# Editing a nanobody against a PqqD family protein

The target, a PqqD family protein from Algihabitans albus: MKGRPRYVRNPEVVLTTVGGQFVLVLEAGARSYSLDPIASGIWRLLETPACSAEIFEALADAFPDEPPDQIAEDSAAVLGDLMAAGLVREA

The starting nanobody (VHH): QVQLQESGGGTVQPGGSLKLSCSAAPELTVSSYDMGWFRQAPGQEREFVAGIRRRSGSTYYADSVKGRFTISRDNAMNAVYLQMNSVKAEDTAVYYCAAIQPLPGSGGRVFTIYWGQGTQVTVSS

Co-folded model of the target and the binder:
């Protein structure tokens, strides 16, 4: 059976809000990352484990003025950056 | 490691003025980053105060400080400043300088933030 990877938040990340934007804090503040609205949406969706298809569909619903192909590219890029930064991992 | 050092904090009376400075290490050119001032009072979330965009120097402010605070940048000194005028009790906080840039692969949706150590501002009679 071909499984779809599910993504989860790194539980050591602390979320804060700065000026209305999400800021993710890791290693007691040594590493901080701010997220734009699409990246923030992905972070919210990962409150529970989710696969790429679930993330894409939720973002397409949340940003109806964005072309679907652009949402797919942006969500994949954001997810990759969050994983490379250690903020998100595969479950 | 990027190094930002805040200075100029202290005690100031309501209605008074104070100027904060943020000096950047030589390897960080302040005009190449979005630079900002943030503040955090005890038991509260850190909040945005003022920002200055890389290269252009366009400034922007939180509503709570508009007309009272001014951010500026001095590229020759590699520094950013926050002029605080008409200060109020609610301005009491630790003030942090920040340098902000996008992660290389994100297309501008995820940004790295480099924080200074903070400087205390206390508004009291």
């Amino acid at each position: 059976m071909k499984g779809r990877p599910r993504y989860v938040r790194n539980p050591e990340v602390v979320l804060t809000t700065v000026g209305g934007q999400f800021v993710l804090v890791l290693e007691a503040g040594a590493r901080s990352y701010s997220l734009d609205p699409i990246a923030s949406g992905i972070w919210r969706l990962l409150e529970t484990p989710a696969c790429s298809a679930e993330i894409f569909e939720a973002l397409a619903d949340a940003f109806p003025d964005e072309p679907p192909d652009q949402i797919a590219e942006d969500s994949a890029a954001v997810l990759g950056d969050l994983m490379a930064a250690g903020l998100v991992r595969e479950a | 490691q990027v190094q930002l050092q805040e200075s100029g904090g202290g005690t100031v009376q309501p209605g008074g003025s104070l100027k904060l400075s943020c000096s950047a290490a030589p390897e960080l050119t302040v005009s190449s980053y979005d630079m900002g001032w943030f503040r955090q009072a005890p038991g509260q979330e850190r909040e945005f105060v003022a920002g200055i965009r890389r290269r252009s120097g366009s400034t922007y402010y939180a509503d709570s400080v508009k007309g009272r605070f001014t951010i500026s940048r001095d590229n020759a000194m590699n520094a950013v400043y926050l002029q605080m005028n008409s200060v109020k009790a609610e301005d009491t906080a630790v003030y942090y300088c920040a340098a902000i840039q996008p992660l290389p692969g994100s297309g501008g949706r995820v940004f790295t933030i480099y924080w200074g150590q903070g400087t205390q501002v206390t508004v009291s009679s």

The site combined a target strand around Ser32 to Leu35, the adjoining Asp36, and a helical face bearing Asp74, Val78, Asp81 and Leu82. The nanobody reached it mainly through its CDR3 loop, with framework residues Phe38 and Trp115 also touching the target. Numbering runs sequentially along each chain, without an antibody scheme.

Nothing was measured in a laboratory: all structures were predicted, and each edit's effect was judged from those predictions. Each mutant was built on the best design so far, called the working design, and compared with it.

## CDR3 along the helical face

The first mutant changed glycine 105 to asparagine and valine 110 to isoleucine, and was a better predicted binder. Glycine had only grazed the target's Ala77 and Asp81, whereas asparagine packed against both and hydrogen-bonded to Asp81 through side chain and backbone. The larger Ile110 kept valine's contacts with the target's Leu35, Val78 and Leu82 and added Tyr33 and Ala39. Either edit could have helped, and both entered the working design.

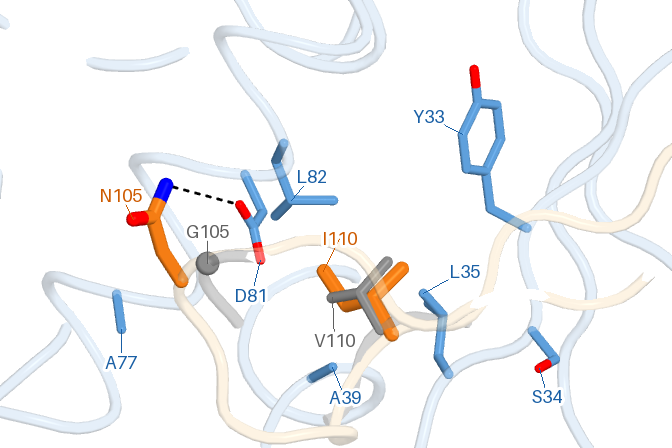
Valine 110 to isoleucine and glycine 105 to asparagine near the target's Leu35, Asp81 and Leu82, with old side chains gray, new ones orange and target residues blue. These views use one predicted model apiece and draw its polar contacts as dashes; the discussion ignores those that don't recur across predictions.

Changing asparagine 105 to leucine and arginine 109 to isoleucine gave a far poorer predicted binder. The mutant could not be placed reliably on the target. Asn105 had bonded to the target's Asp81, and Arg109 had formed salt bridges with Asp36 and Asp74. Hydrocarbon side chains can do neither, which may explain the result, though the edits could not be separated.

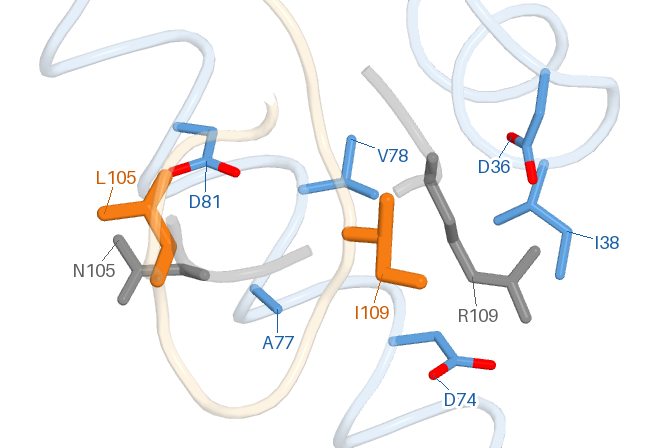
Arginine 109 to isoleucine and asparagine 105 to leucine, overlaid on the earlier pose near the target's Asp36, Asp74 and Asp81.

## The pairing with the target strand

Phenylalanine 111 to serine made a better predicted binder. Both residues hydrogen-bonded backbone to backbone with the target's Ser34, so the local contact did not explain the gain. Elsewhere, the binder's Glu45 gained a bond to the backbone of target Gly20 and Ile113 packed against Ser34, while some other contacts lapsed. Shedding a ring that did no packing on the target may have let the loop settle differently. The working design took on Ser111.

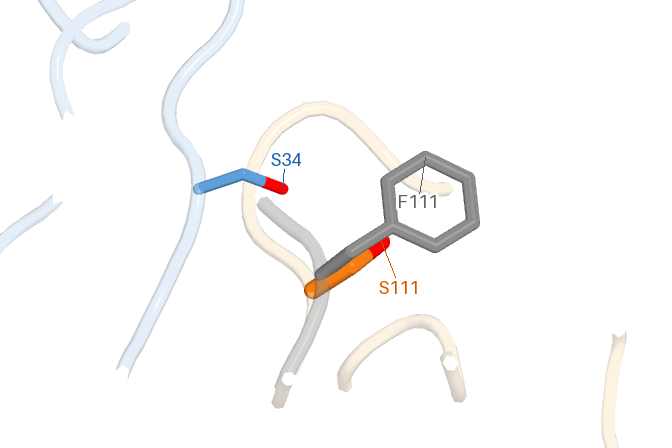
Phenylalanine 111 to serine beside the target's Ser34.

With isoleucine 113 to proline, the nanobody was a poorer predicted binder. Isoleucine had packed on the target's Val23, Ser32 and Ser34 and shared a backbone hydrogen bond with Ser32; proline only brushed Ser32. Proline has no amide hydrogen to donate and probably disrupted the strand pairing. The framework also shifted, with the binder's Phe38 leaving target Val18.

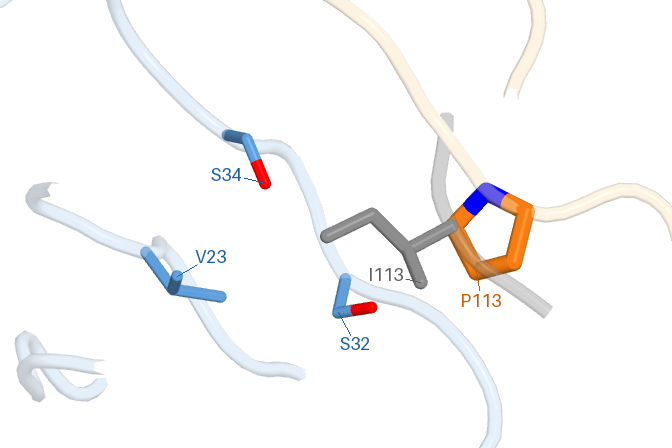
Isoleucine 113 to proline near the target's Val23, Ser32 and Ser34.

The mutant combining isoleucine 110 to glutamine with serine 111 to tyrosine was a far poorer predicted binder. No dependable pose emerged. Ile110 had nestled among the target's Tyr33, Val78, Asp81 and Leu82, a largely hydrophobic spot likely to disfavor a polar amide. Tyrosine also returned an aromatic ring to position 111, so either edit might have been responsible.

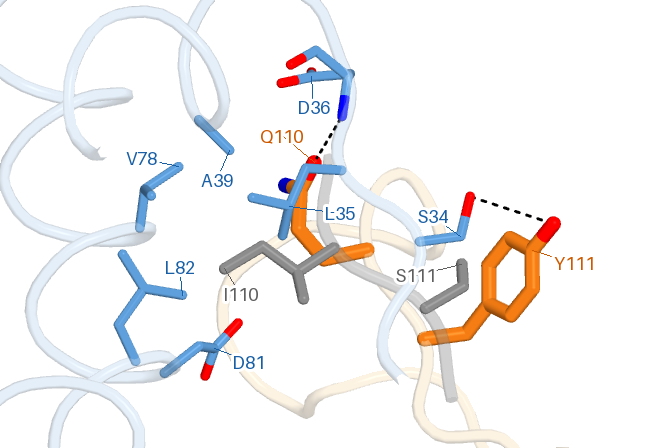
Isoleucine 110 to glutamine and serine 111 to tyrosine near the target's Ser34, Val78 and Leu82.

Arginine 109 to aspartate, together with serine 111 to aspartate, produced a far poorer predicted binder. Both positions kept their backbone bonds, but the salt bridges vanished and Asp109 placed a negative charge beside the target's Asp36. The binder's Ser106 also lost contacts along the helix. Repulsion was a plausible cause, although the share due to Asp111 was unknown.

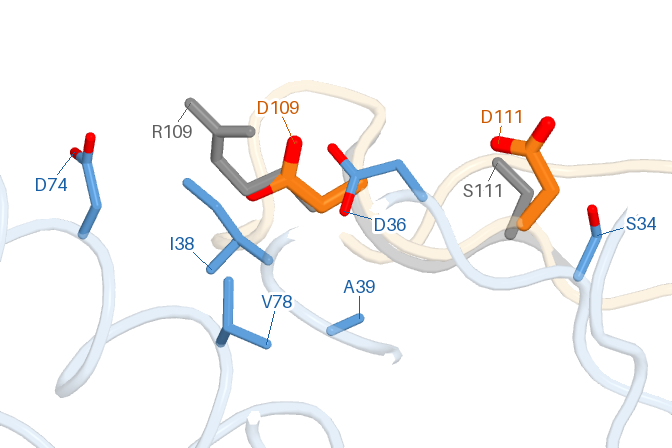
Arginine 109 to aspartate and serine 111 to aspartate near the target's Ser34, Asp36 and Asp74.

## The middle of CDR3

Replacing serine 106 with leucine left a far poorer predicted binder. Serine had fitted against the target's Ala77 and Val78, bonding to Asp81 through both hydroxyl and backbone. Leucine made none of these contacts and lay against Glu73 instead, while the binder's Ile110 lost Val78. The position appeared to need a small hydrogen-bonding residue.

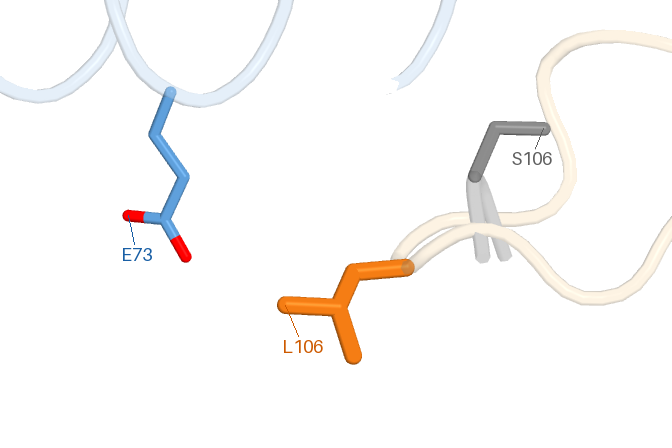
Serine 106 to leucine near the target's Glu73, with the old binder overlaid on the new pose.

Serine 111 to arginine left predicted binding about the same. The backbone bond to the target's Ser34 persisted, and the new side chain found no partner. Since a long residue was tolerated, small size alone seemed not to explain serine's earlier advantage over phenylalanine. The working design kept serine.

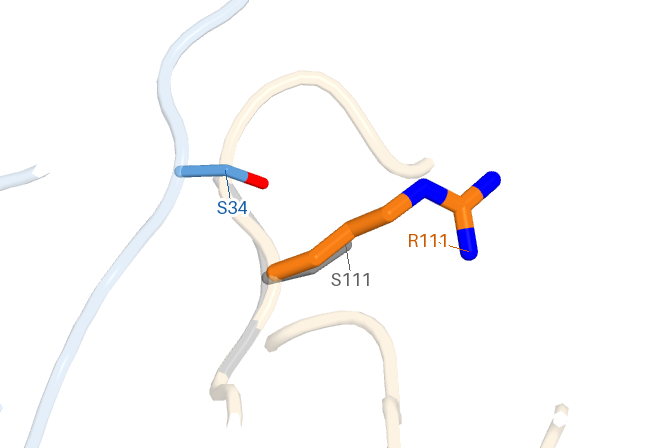
Serine 111 to arginine beside the target's Ser34.

The serine 106 to glutamine mutant was a poorer predicted binder. Glutamine can donate hydrogen bonds, yet it held no consistent contact with the target, giving up serine's packing and its bonds to Asp81. Polarity was apparently not enough: like leucine, glutamine was probably too large to sit so close to the helix.

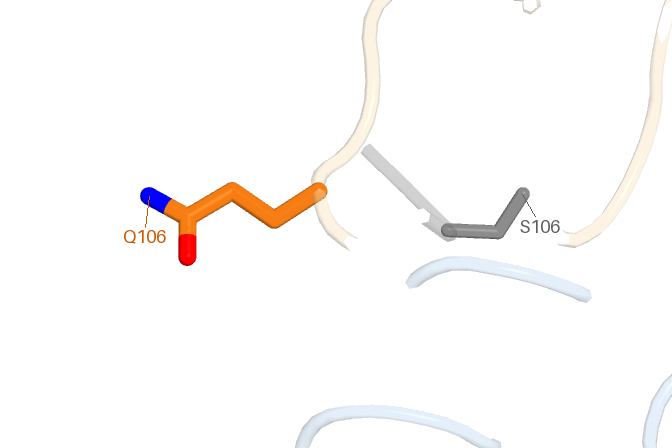
Serine 106 to glutamine, with the old binder overlaid on the new pose and no target residue near enough to draw.

Arginine 109 to phenylalanine yielded a poorer predicted binder. The ring packed on the target's Asp36, Ile38, Asp74 and Val78, and the backbone bond to Asp36 survived, but both salt bridges were gone. This single edit suggested that packing could not replace a positive charge between two aspartates.

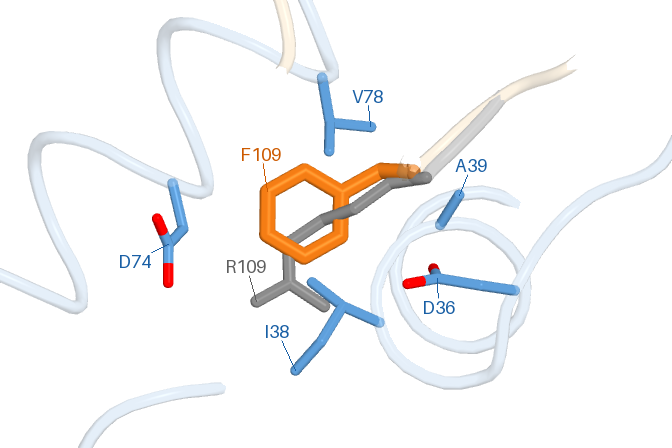
Arginine 109 to phenylalanine among the target's Asp36, Ile38, Asp74 and Val78.

Pairing arginine 109 to tyrosine with isoleucine 113 to asparagine made a far poorer predicted binder. Tyrosine hydrogen-bonded to the target's Asp74 but could form no salt bridge. Asn113 kept the backbone bond and packing at target Ser32 while losing isoleucine's contacts with Val23 and Ser34. Lost charge and lost hydrophobic packing may both have contributed.

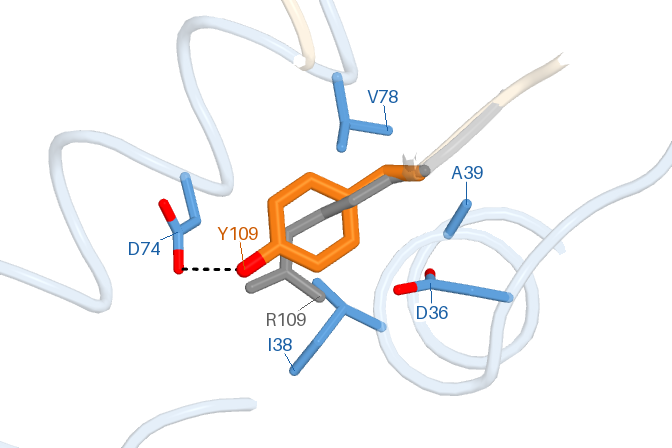
Arginine 109 to tyrosine near the target's Asp36, Ile38 and Asp74.

## Around the strand and helix contacts

Threonine 112 to arginine gave a better predicted binder. Threonine had packed only on the target's Tyr33. Arginine kept that contact, lay along Arg31 and hydrogen-bonded to the backbone of Ala30. Its longer reach apparently outweighed any repulsion from the positive charge of target Arg31. This mutant became the working design.

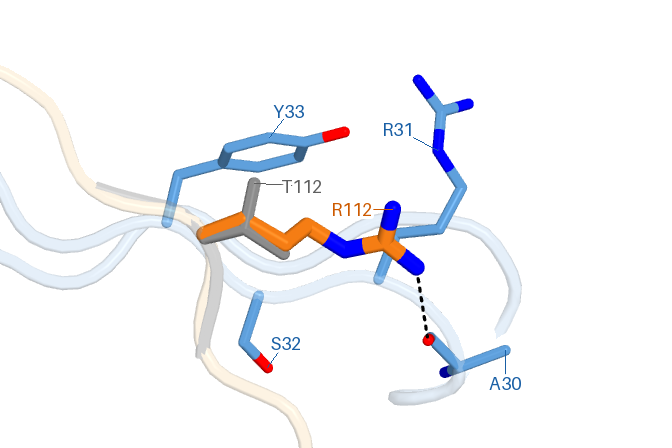
Threonine 112 to arginine near the target's Ala30, Arg31 and Tyr33.

A mutant carrying asparagine 105 to proline and serine 111 to leucine was a poorer predicted binder. Proline still touched the target's Asp81 but lost the hydrogen bonds to it and the packing on Ala77. Leu111 preserved the backbone bond to target Ser34. The contacts pointed toward proline as the likelier cause, though neither edit was tested alone.

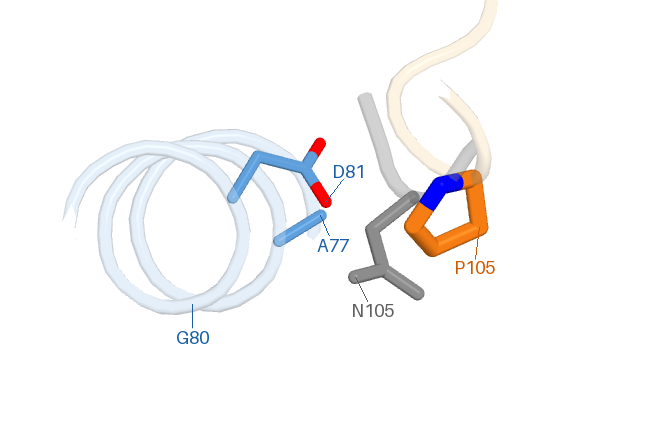
Asparagine 105 to proline near the target's Ala77, Gly80 and Asp81.

After isoleucine 110 to phenylalanine, the design was a poorer predicted binder. The ring reached the target's Leu35 and Leu87 but lost Val78, and the binder's Ser106 slipped off Ala77. The pocket seemed to suit a branched aliphatic side chain better than a bulky ring, which may have nudged the loop away from the helix.

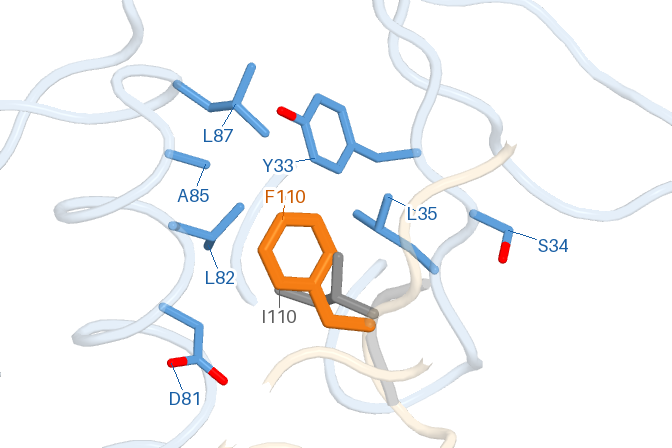
Isoleucine 110 to phenylalanine among the target's Tyr33, Leu35, Leu82 and Leu87.

Changing the binder's serine 32 to aspartate, in CDR1, and glutamine 101 to lysine, in CDR3, made little difference to predicted binding. Neither position held a lasting target contact before or after, so the new charges presumably had nothing to engage. The edits were not kept.

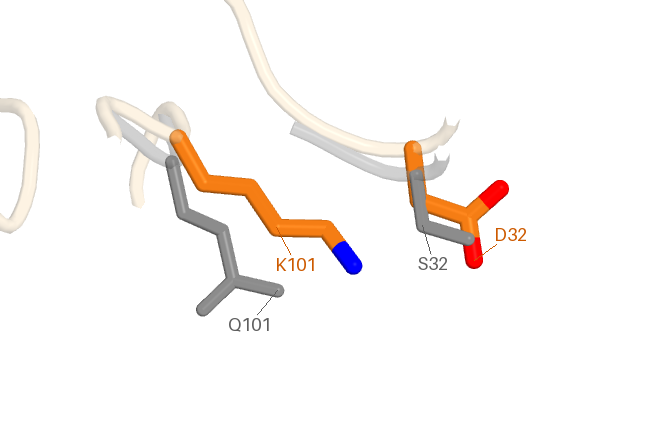
The binder's serine 32 to aspartate and glutamine 101 to lysine, with no target residue close enough to draw.

Serine 111 to glutamate was a comparable predicted binder and was not carried forward. Again the only contact was the backbone bond to the target's Ser34. With either charge tolerated, this side chain seemed to play little direct part in the interface.

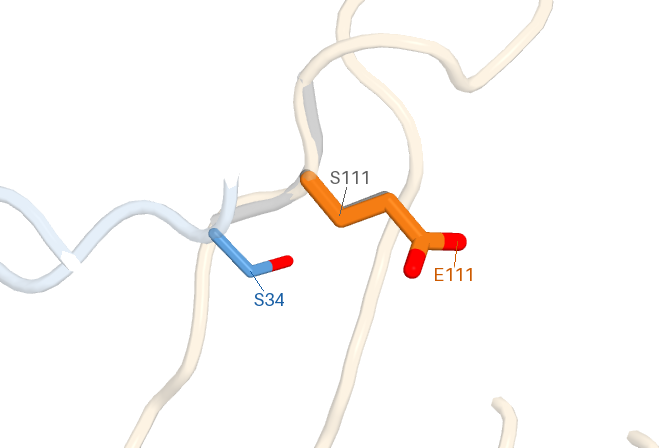
Serine 111 to glutamate beside the target's Ser34.

## The whole interface

The best design overall carried glycine 105 to asparagine, valine 110 to isoleucine, phenylalanine 111 to serine and threonine 112 to arginine. It was a far better predicted binder than the starting nanobody, with a confidently modelled interface.

Its sequence: QVQLQESGGGTVQPGGSLKLSCSAAPELTVSSYDMGWFRQAPGQEREFVAGIRRRSGSTYYADSVKGRFTISRDNAMNAVYLQMNSVKAEDTAVYYCAAIQPLPNSGGRISRIYWGQGTQVTVSS

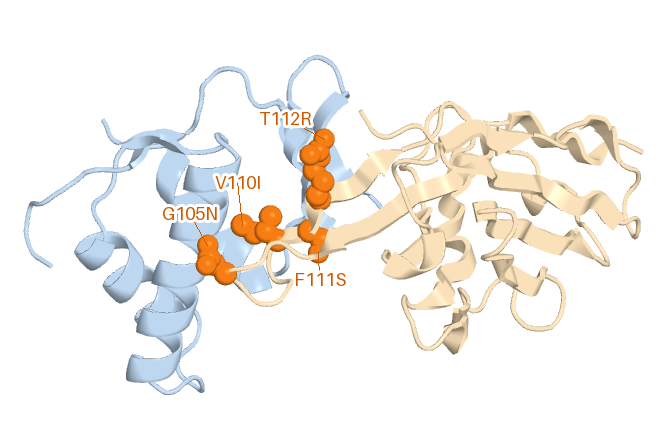
The final complex, with the target pale blue, the binder pale orange and side chains that differ from the start as orange spheres.

The predictions favored a CDR3 that paired with the target strand while gripping the neighboring helix. Binder positions 109, 111 and 113 made backbone bonds to target Asp36, Ser34 and Ser32. Position 109 did best with arginine bridging Asp36 and Asp74, and position 110 with a branched hydrophobic residue against Val78 and Leu82. Target Asp81 was best met by compact hydrogen-bond donors, Asn105 and especially Ser106. Arg112 extended the contact to target Ala30, Ile113 covered Val23, and position 111 accepted serine, arginine or glutamate. Framework residues Phe38, Glu45 and Arg46 supported the pose along target Thr17 to Gly20, but were never edited.

The predictions argued against larger residues at 106, loss of the positive charge at 109, phenylalanine at 110 or 111, and proline at 113. Less certainly, since they appeared only in paired edits, glutamine at 110, asparagine at 113, and leucine or proline at 105 also looked worth avoiding.